Interviewer: What surface does the binder cover?

Designer: A patch of helices and loops on the molecular chaperone Tir from Actinomycetes, where tryptophans and aliphatic side chains lie among charged residues. The structures are models, so every effect on binding is a prediction, not a measurement.

Interviewer: The target sequence is: MAKSVFYSFHYDNDWWRVNTIKSMGVIEGQPVLDSQDWESVKRQGEDAIWAWIKRQMAGKDAVVVLVGSGTASRPWVRREIAYAWDNYIPLCGVRIHGLKNQNGQTDYSGTDPFSQVSLKGGGTIADYVQPYNSNGRDSQAVYADIKNTLPSLVANAYVRS

The starting minibinder, 63 residues long, is: QNEEDKRIYKRAKYLFYKGMEQLMELDDRRDQLSEAEYQRRRARLIREMNRYERIIQEYYRSQ

Predicted structure:
């Protein structure tokens, strides 16, 4: 049975790569926001989307950060990481820049988003969680590596003490 | 036809989630905008996202 996770990623930059990962069929990601939730977001104004996101992370086997070149720069990715950490939700990450986008292009490695989330006692989440560096000399090899490794990364995702 | 419908659905889903990201960014900047400007930008995003949500729901009903 596939694990159920929340994927945290840069939508505009990495949407196609994330579709590729979801199509592997080895891990179930969060659903599309349903019509009742969408109506609620429209009525509630600010913070309604954040409330929905928190509900999607609740009870998941892990929050999985899918790291492309711009992922660490996204405030919402950092907020999702911090929330998972503060609420004892298992955390892991996977670098996905080696997968092709819709135009057949790979991307550059980006800053580690876990390094951008400070801890109250000092240091960052990167002291405990590092994104898995997908192995492969081309995008096909990267795809195979991610597909074969992702279930174990989720199963072994880090839970703070 | 089914493949074209699936492609349209996938594009709509992408644009809807991009709109969610834009709404979250707008909410983060609310105290940097007048209330009128915030509401104008929010209304525009909601209109765009409603179009995509309709496409998504039509696809689900056809499955």
């Amino acid at each position: 049975m596939a694990k159920s996770v929340f994927y945290s990623f840069h939508y505009d930059n990495d949407w196609w790569r994330v579709n590729t990962i979801k199509s592997m069929g080895v891990i179930e990601g969060q659903p599309v926001l349903d019509s009742q939730d969408w109506e609620s977001v429209k009525r509630q104004g600010e913070d309604a989307i954040w409330a929905w996101i928190k509900r999607q992370m609740a009870g998941k086997d892990a929050v999985v950060v899918l790291v492309g070149s711009g992922t660490a720069s996204r405030p919402w990715v950092r907020r999702e990481i911090a929330y998972a950490w503060d609420n004892y939700i298992p955390l892991c990450g996977v670098r996905i820049h080696g997968l092709k986008n819709q135009n057949g292009q790979t991307d550059y490695s980006g800053t580690d988003p876990f390094s951008q989330v400070s801890l109250k006692g000092g240091g960052t989440i990167a002291d405990y969680v590092q994104p898995y560096n997908s192995n492969g000399r081309d995008s096909q090899a990267v795809y195979a590596d991610i597909k074969n490794t992702l279930p174990s990364l989720v199963a072994n995702a880090y839970v703070r003490s | 036809q089914n493949e074209e419908d699936k492609r349209i659905y996938k594009r709509a889903k992408y644009l809807f989630y991009k709109g969610m990201e834009q709404l979250m960014e707008l909410d983060d900047r609310r105290d940097q905008l007048s209330e009128a400007e915030y509401q104008r930008r929010r209304a525009r995003l909601i209109r765009e996202m409603n179009r995509y949500e309709r496409i998504i729901q039509e696809y689900y009903r056809s499955q």

With that as the current lead, what do Y17F and M24I in its first helix do?

Designer: They bring a large predicted loss. Binder Y17 touches target Y11 and V32 and hydrogen-bonds to the backbone of P31 and L33, while binder M24 meets target I49, I53 and W76. The variant has no reliable placement. Phenylalanine's missing hydroxyl could matter, as could isoleucine's branching.

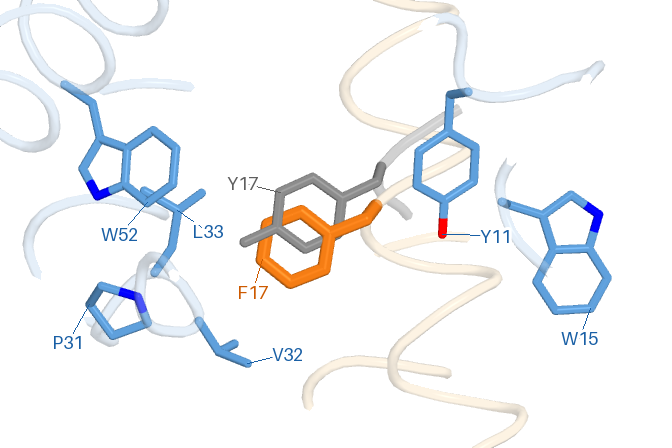
Y17F near target Y11, P31 and L33, with the old side chain gray, the new one orange and target residues blue. Throughout, dashed lines are the polar contacts of just the one model drawn; a bond that most other predictions lack is treated as absent in the text.

Interviewer: What about Y17V, L23V and D28E?

Designer: The calculation strongly disfavors them, leaving the pose uncertain. Valines remove the binder's Y17 ring and shorten L23, which rests against target W38 and I49. Glutamate may overreach binder D28's bonds to target W76 and R79.

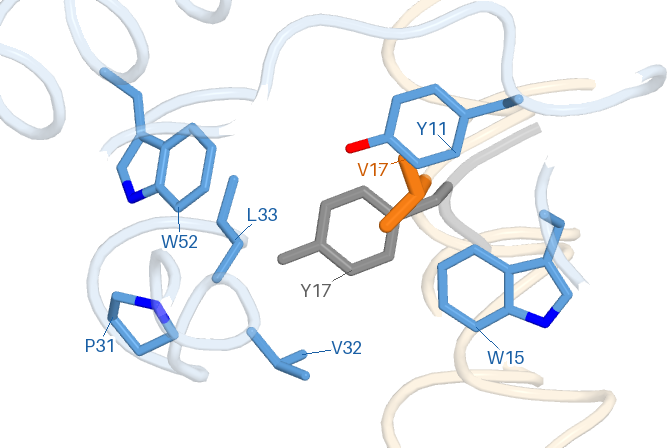
Y17V, overlaid on the earlier pose, near target Y11, V32 and L33.

Interviewer: And R42M with I46R, in the second helix?

Designer: They are expected to hurt badly. Methionine cannot reproduce binder R42's side-chain hydrogen bonds to the target backbone at V41 and K42. Binder I46 touches target W38 and K42, where arginine might meet repulsion, though no dependable pose shows this.

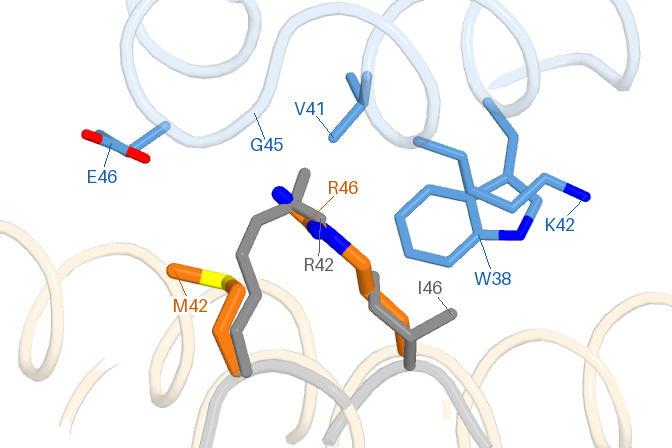
I46R and R42M near target W38, V41 and K42.

Interviewer: How do D28N and M49W fare?

Designer: A large predicted loss, with no settled pose. Asparagine lacks the charge for a salt bridge to target R79, and tryptophan may be too bulky where binder M49 meets target W38.

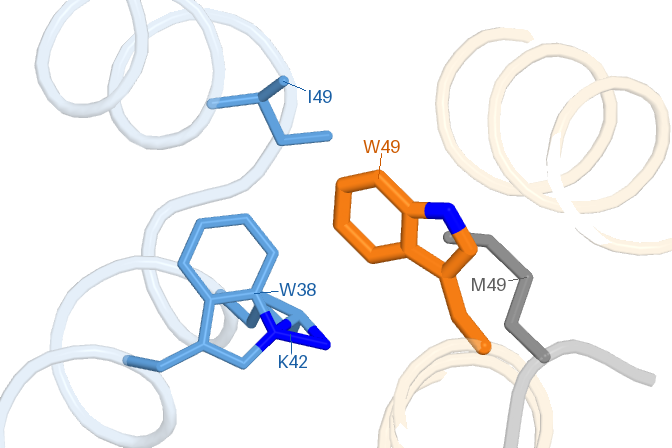
M49W near target W38, K42 and I49.

Interviewer: What happens with K13Y, L23G and I56R?

Designer: This variant is heavily disfavored and cannot be placed reliably. In the current lead, K13 touches target V32 and I56 has no steady partner. Glycine removes the side chain facing target W38 and I49 and may weaken the helix, but its effect is not isolated.

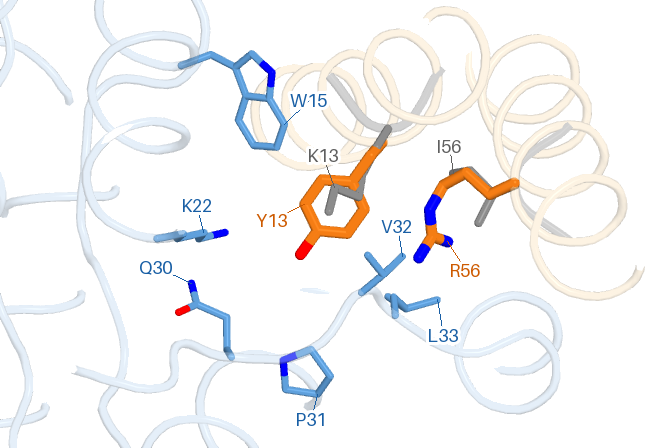
K13Y and I56R, overlaid on the earlier pose, with target W15, P31 and V32.

Interviewer: And Y14F with N50D?

Designer: The calculation is about neutral, so neither is kept. Binder F14 still touches target W15 but loses the hydrogen bond to D12. Binder D50 keeps the hydrogen bond to target W38 and forms a salt bridge with K42. The replacements may offset each other, or both may matter little.

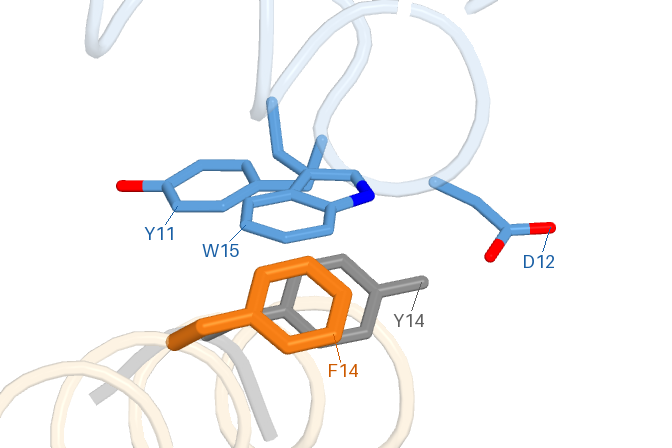
Y14F near target Y11, D12 and W15.

Interviewer: What of E25H, R42K and N50H?

Designer: They are expected to hurt greatly, and their contacts are uncertain. Histidine gives up binder E25's charge pairing with target R74. Lysine may miss the target backbone that binder R42 reaches, and histidine may not reproduce binder N50's hydrogen bonds to target W38 and K42.

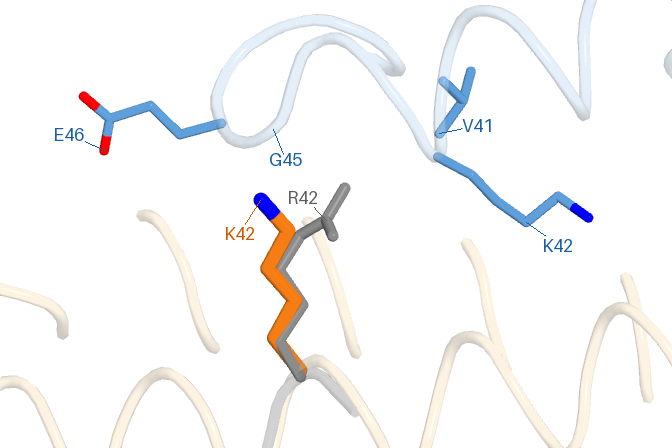
R42K, overlaid on the earlier pose, near target V41, K42 and G45.

Interviewer: How about Y14D and Y17V?

Designer: The predicted loss is large, with no trustworthy pose. The binder gives up the rings covering target W15, Y11 and V32, and its new aspartate might repel target D12.

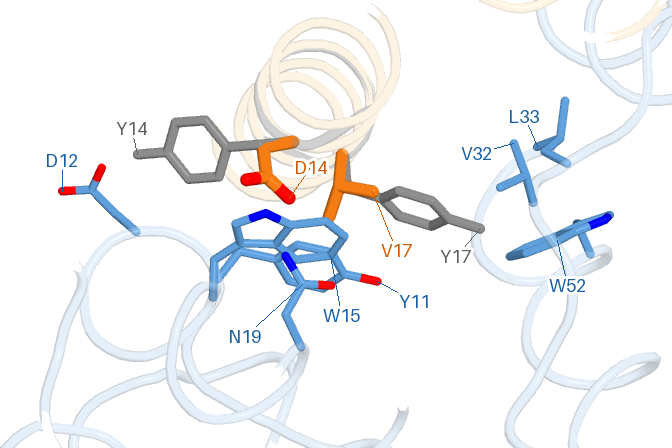
Y17V and Y14D, overlaid on the earlier pose, near target Y11, D12 and W15.

Interviewer: And L23A with R30V?

Designer: Strongly disfavored by the calculation. The pose is unresolved, but alanine probably falls short of target W38 and I49, and valine cannot keep binder R30's salt bridge to target E46.

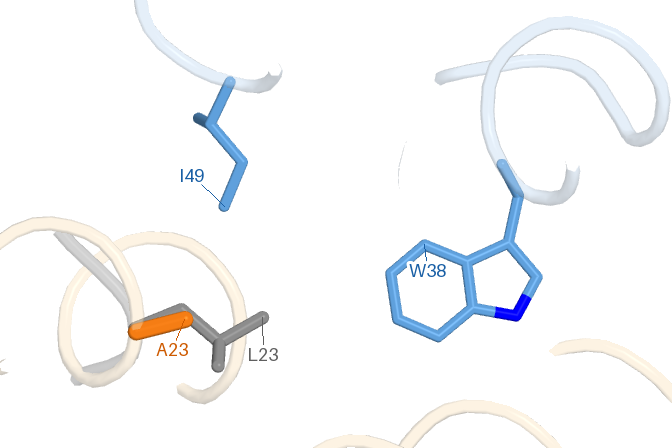
L23A, overlaid on the earlier pose, near target W38 and I49.

Interviewer: What do E21R and D28E do?

Designer: They give a predicted loss, without a clear placement. Binder E21 pairs with target R74, so reversing its charge plausibly causes repulsion. The longer acid at binder position 28 may also fit target W76 and R79 less well.

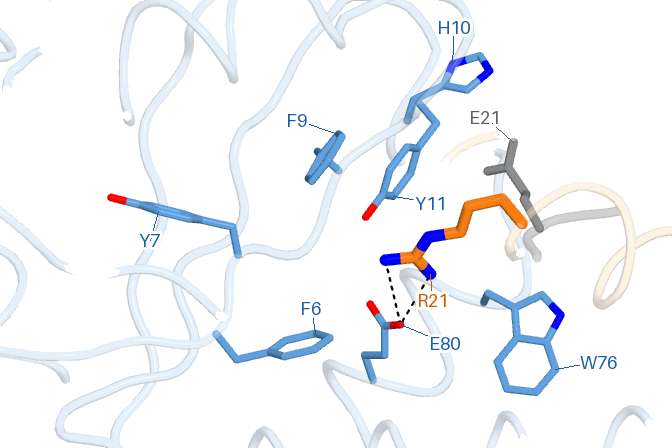
E21R near target H10, Y11 and W76.

Interviewer: And K10E with F16Y?

Designer: That pair is expected to hurt severely. Binder K10 has no steady target contact, while F16 nestles against target L33 and W38. A hydroxyl may be costly to bury there, but without a dependable pose the cause stays open.

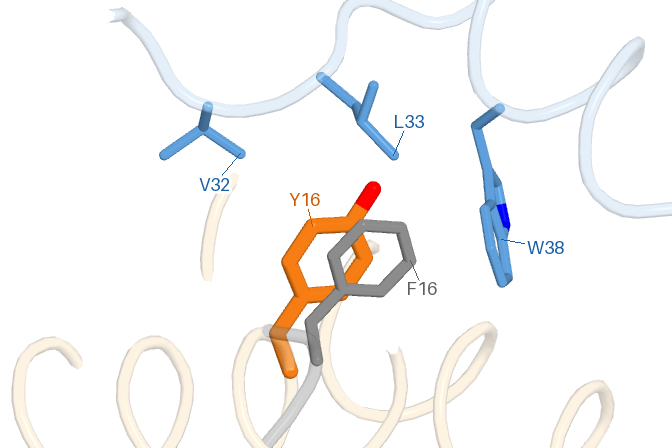
F16Y near target V32, L33 and W38.

Interviewer: What about Y17V with I46L?

Designer: A large predicted loss, and an uncertain pose. Valine cannot supply binder Y17's hydrogen bonds to the target backbone, and leucine changes the shape facing target W38 and K42. Tyrosine looks important, though these variants always replace it alongside something else.

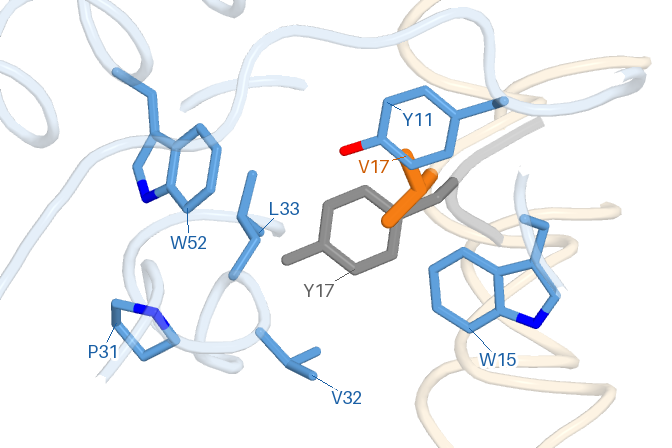
Y17V, overlaid on the earlier pose, near target Y11, P31 and L33.

Interviewer: How do K13R, Y14F and I46R fare?

Designer: The calculation disfavors them sharply and finds no reliable pose. Y14F was tolerated alongside N50D, so suspicion falls on the arginines, which replace residues touching target V32, W38 and K42. I46R also figures in an earlier loss.

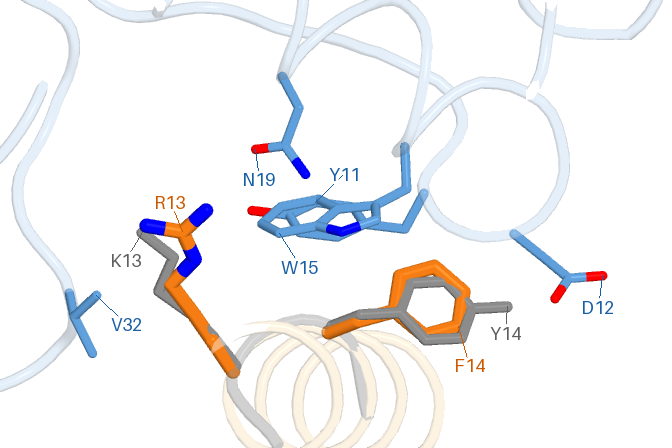
Y14F and K13R, overlaid on the earlier pose, near target D12, W15 and V32.

Interviewer: And M20Q, D27K and M49V?

Designer: They are expected to hurt considerably, with new contacts unclear. Glutamine brings polarity where binder M20 meets target L33, I49 and W52. Lysine replaces an aspartate bonded to the backbone of target D47, and valine may not reach target W38.

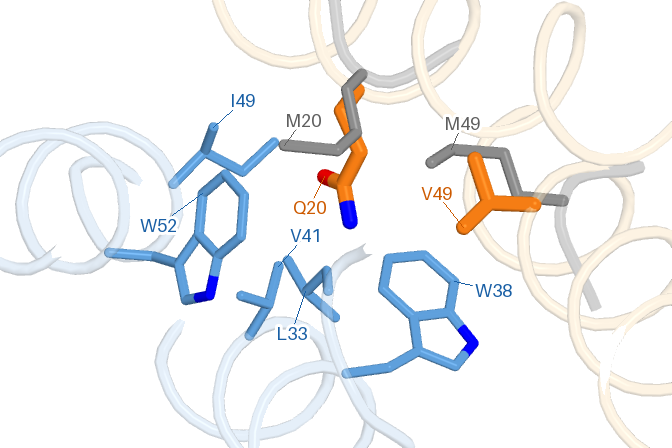
M20Q and M49V, overlaid on the earlier pose, near target L33, W38 and I49.

Interviewer: What about E25D, D27Y and N50D?

Designer: A large predicted gain, and this variant becomes the current lead. Binder D25 keeps the salt bridge to target R74. Binder Y27 gives up the backbone bond to target D47 but spreads across G45, E46 and I49. Binder D50 bonds to target W38 and pairs with K42, despite the like charge of nearby E39.

Elsewhere, binder E21 gains hydrogen bonds to target H10 and the D12 backbone, binder M20 trades target W52 for W38, and binder M24 loses target I53. Swapping an acid beside target E46 for a broad ring is a plausible explanation, but the replacements share the credit.

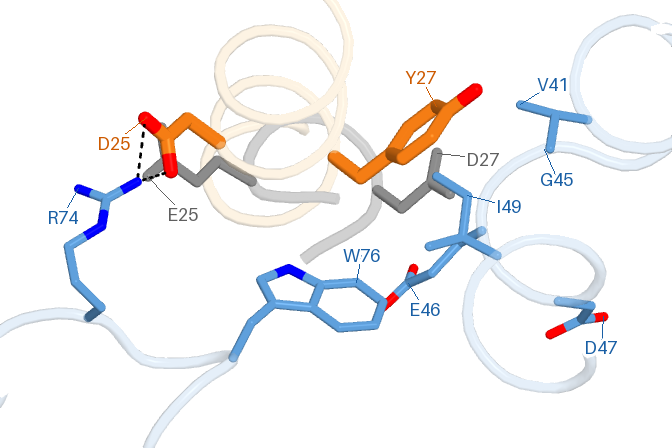
D27Y and E25D near target E46, I49 and R74.

Interviewer: And I46H with E53M, on that lead?

Designer: They are favored by the calculation, and both are kept. Binder H46 touches target W38 and K42, as isoleucine did. Binder M53 loses glutamate's hydrogen bond to target S35 but lies against both S35 and W38. Binder Q57 likewise trades its bond to target S35 for simple contact, and binder M20 picks up contact with target L33. A less charged cover for W38 may help, though the contacts do not settle it.

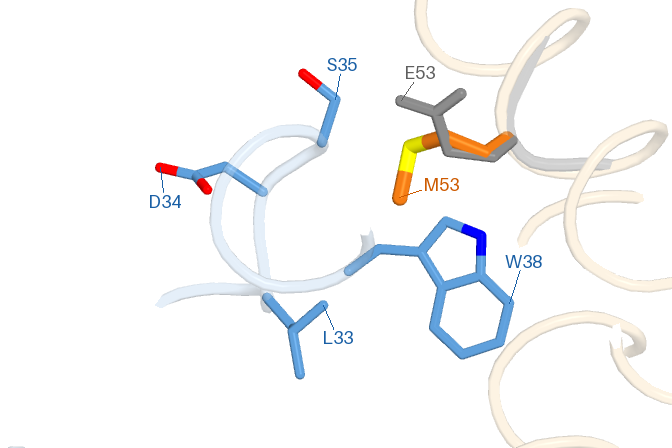
E53M near target L33, S35 and W38.

Interviewer: Which design is best overall?

Designer: The one carrying E25D, D27Y, I46H, N50D and E53M, a large predicted gain over the start, with a confidently modeled interface: QNEEDKRIYKRAKYLFYKGMEQLMDLYDRRDQLSEAEYQRRRARLHREMDRYMRIIQEYYRSQ

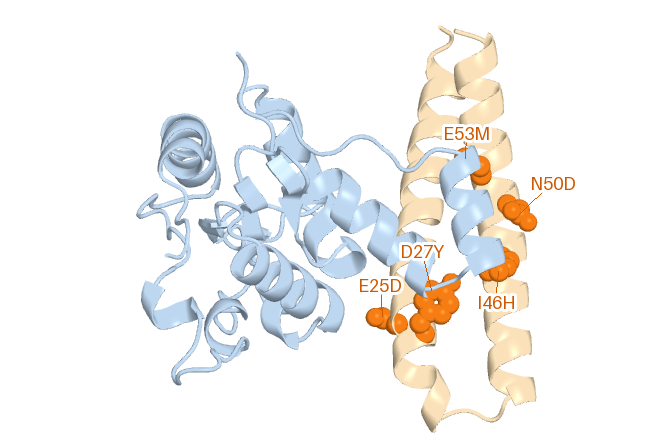
The final complex, with the target pale blue, the binder pale orange and side chains that differ from the start as orange spheres.

Interviewer: So what does this target want from a binder?

Designer: The predictions favor a hydrophobic center, with binder F16, M20, L23, M24, M49 and M53 covering target L33, W38, I49 and W76. Aromatic rings flank it: binder position 14 against target W15, binder Y17 bonding to the target's L33 backbone, and binder Y27 across target G45, E46 and I49.

Around the rim they favor complementary charges, with binder K18, D25, D28 and D50 facing target D12, R74, R79 and K42 respectively. Binder E21 hydrogen-bonds to target H10, and binder R42 to the target's K42 backbone.

On the binder, they argue against shrinking Y17 or L23, adding polarity at 16 or 20, reversing the charge at 21, or placing arginine at 46, where histidine is accommodated. Each caution is an inference from replacements made in combination.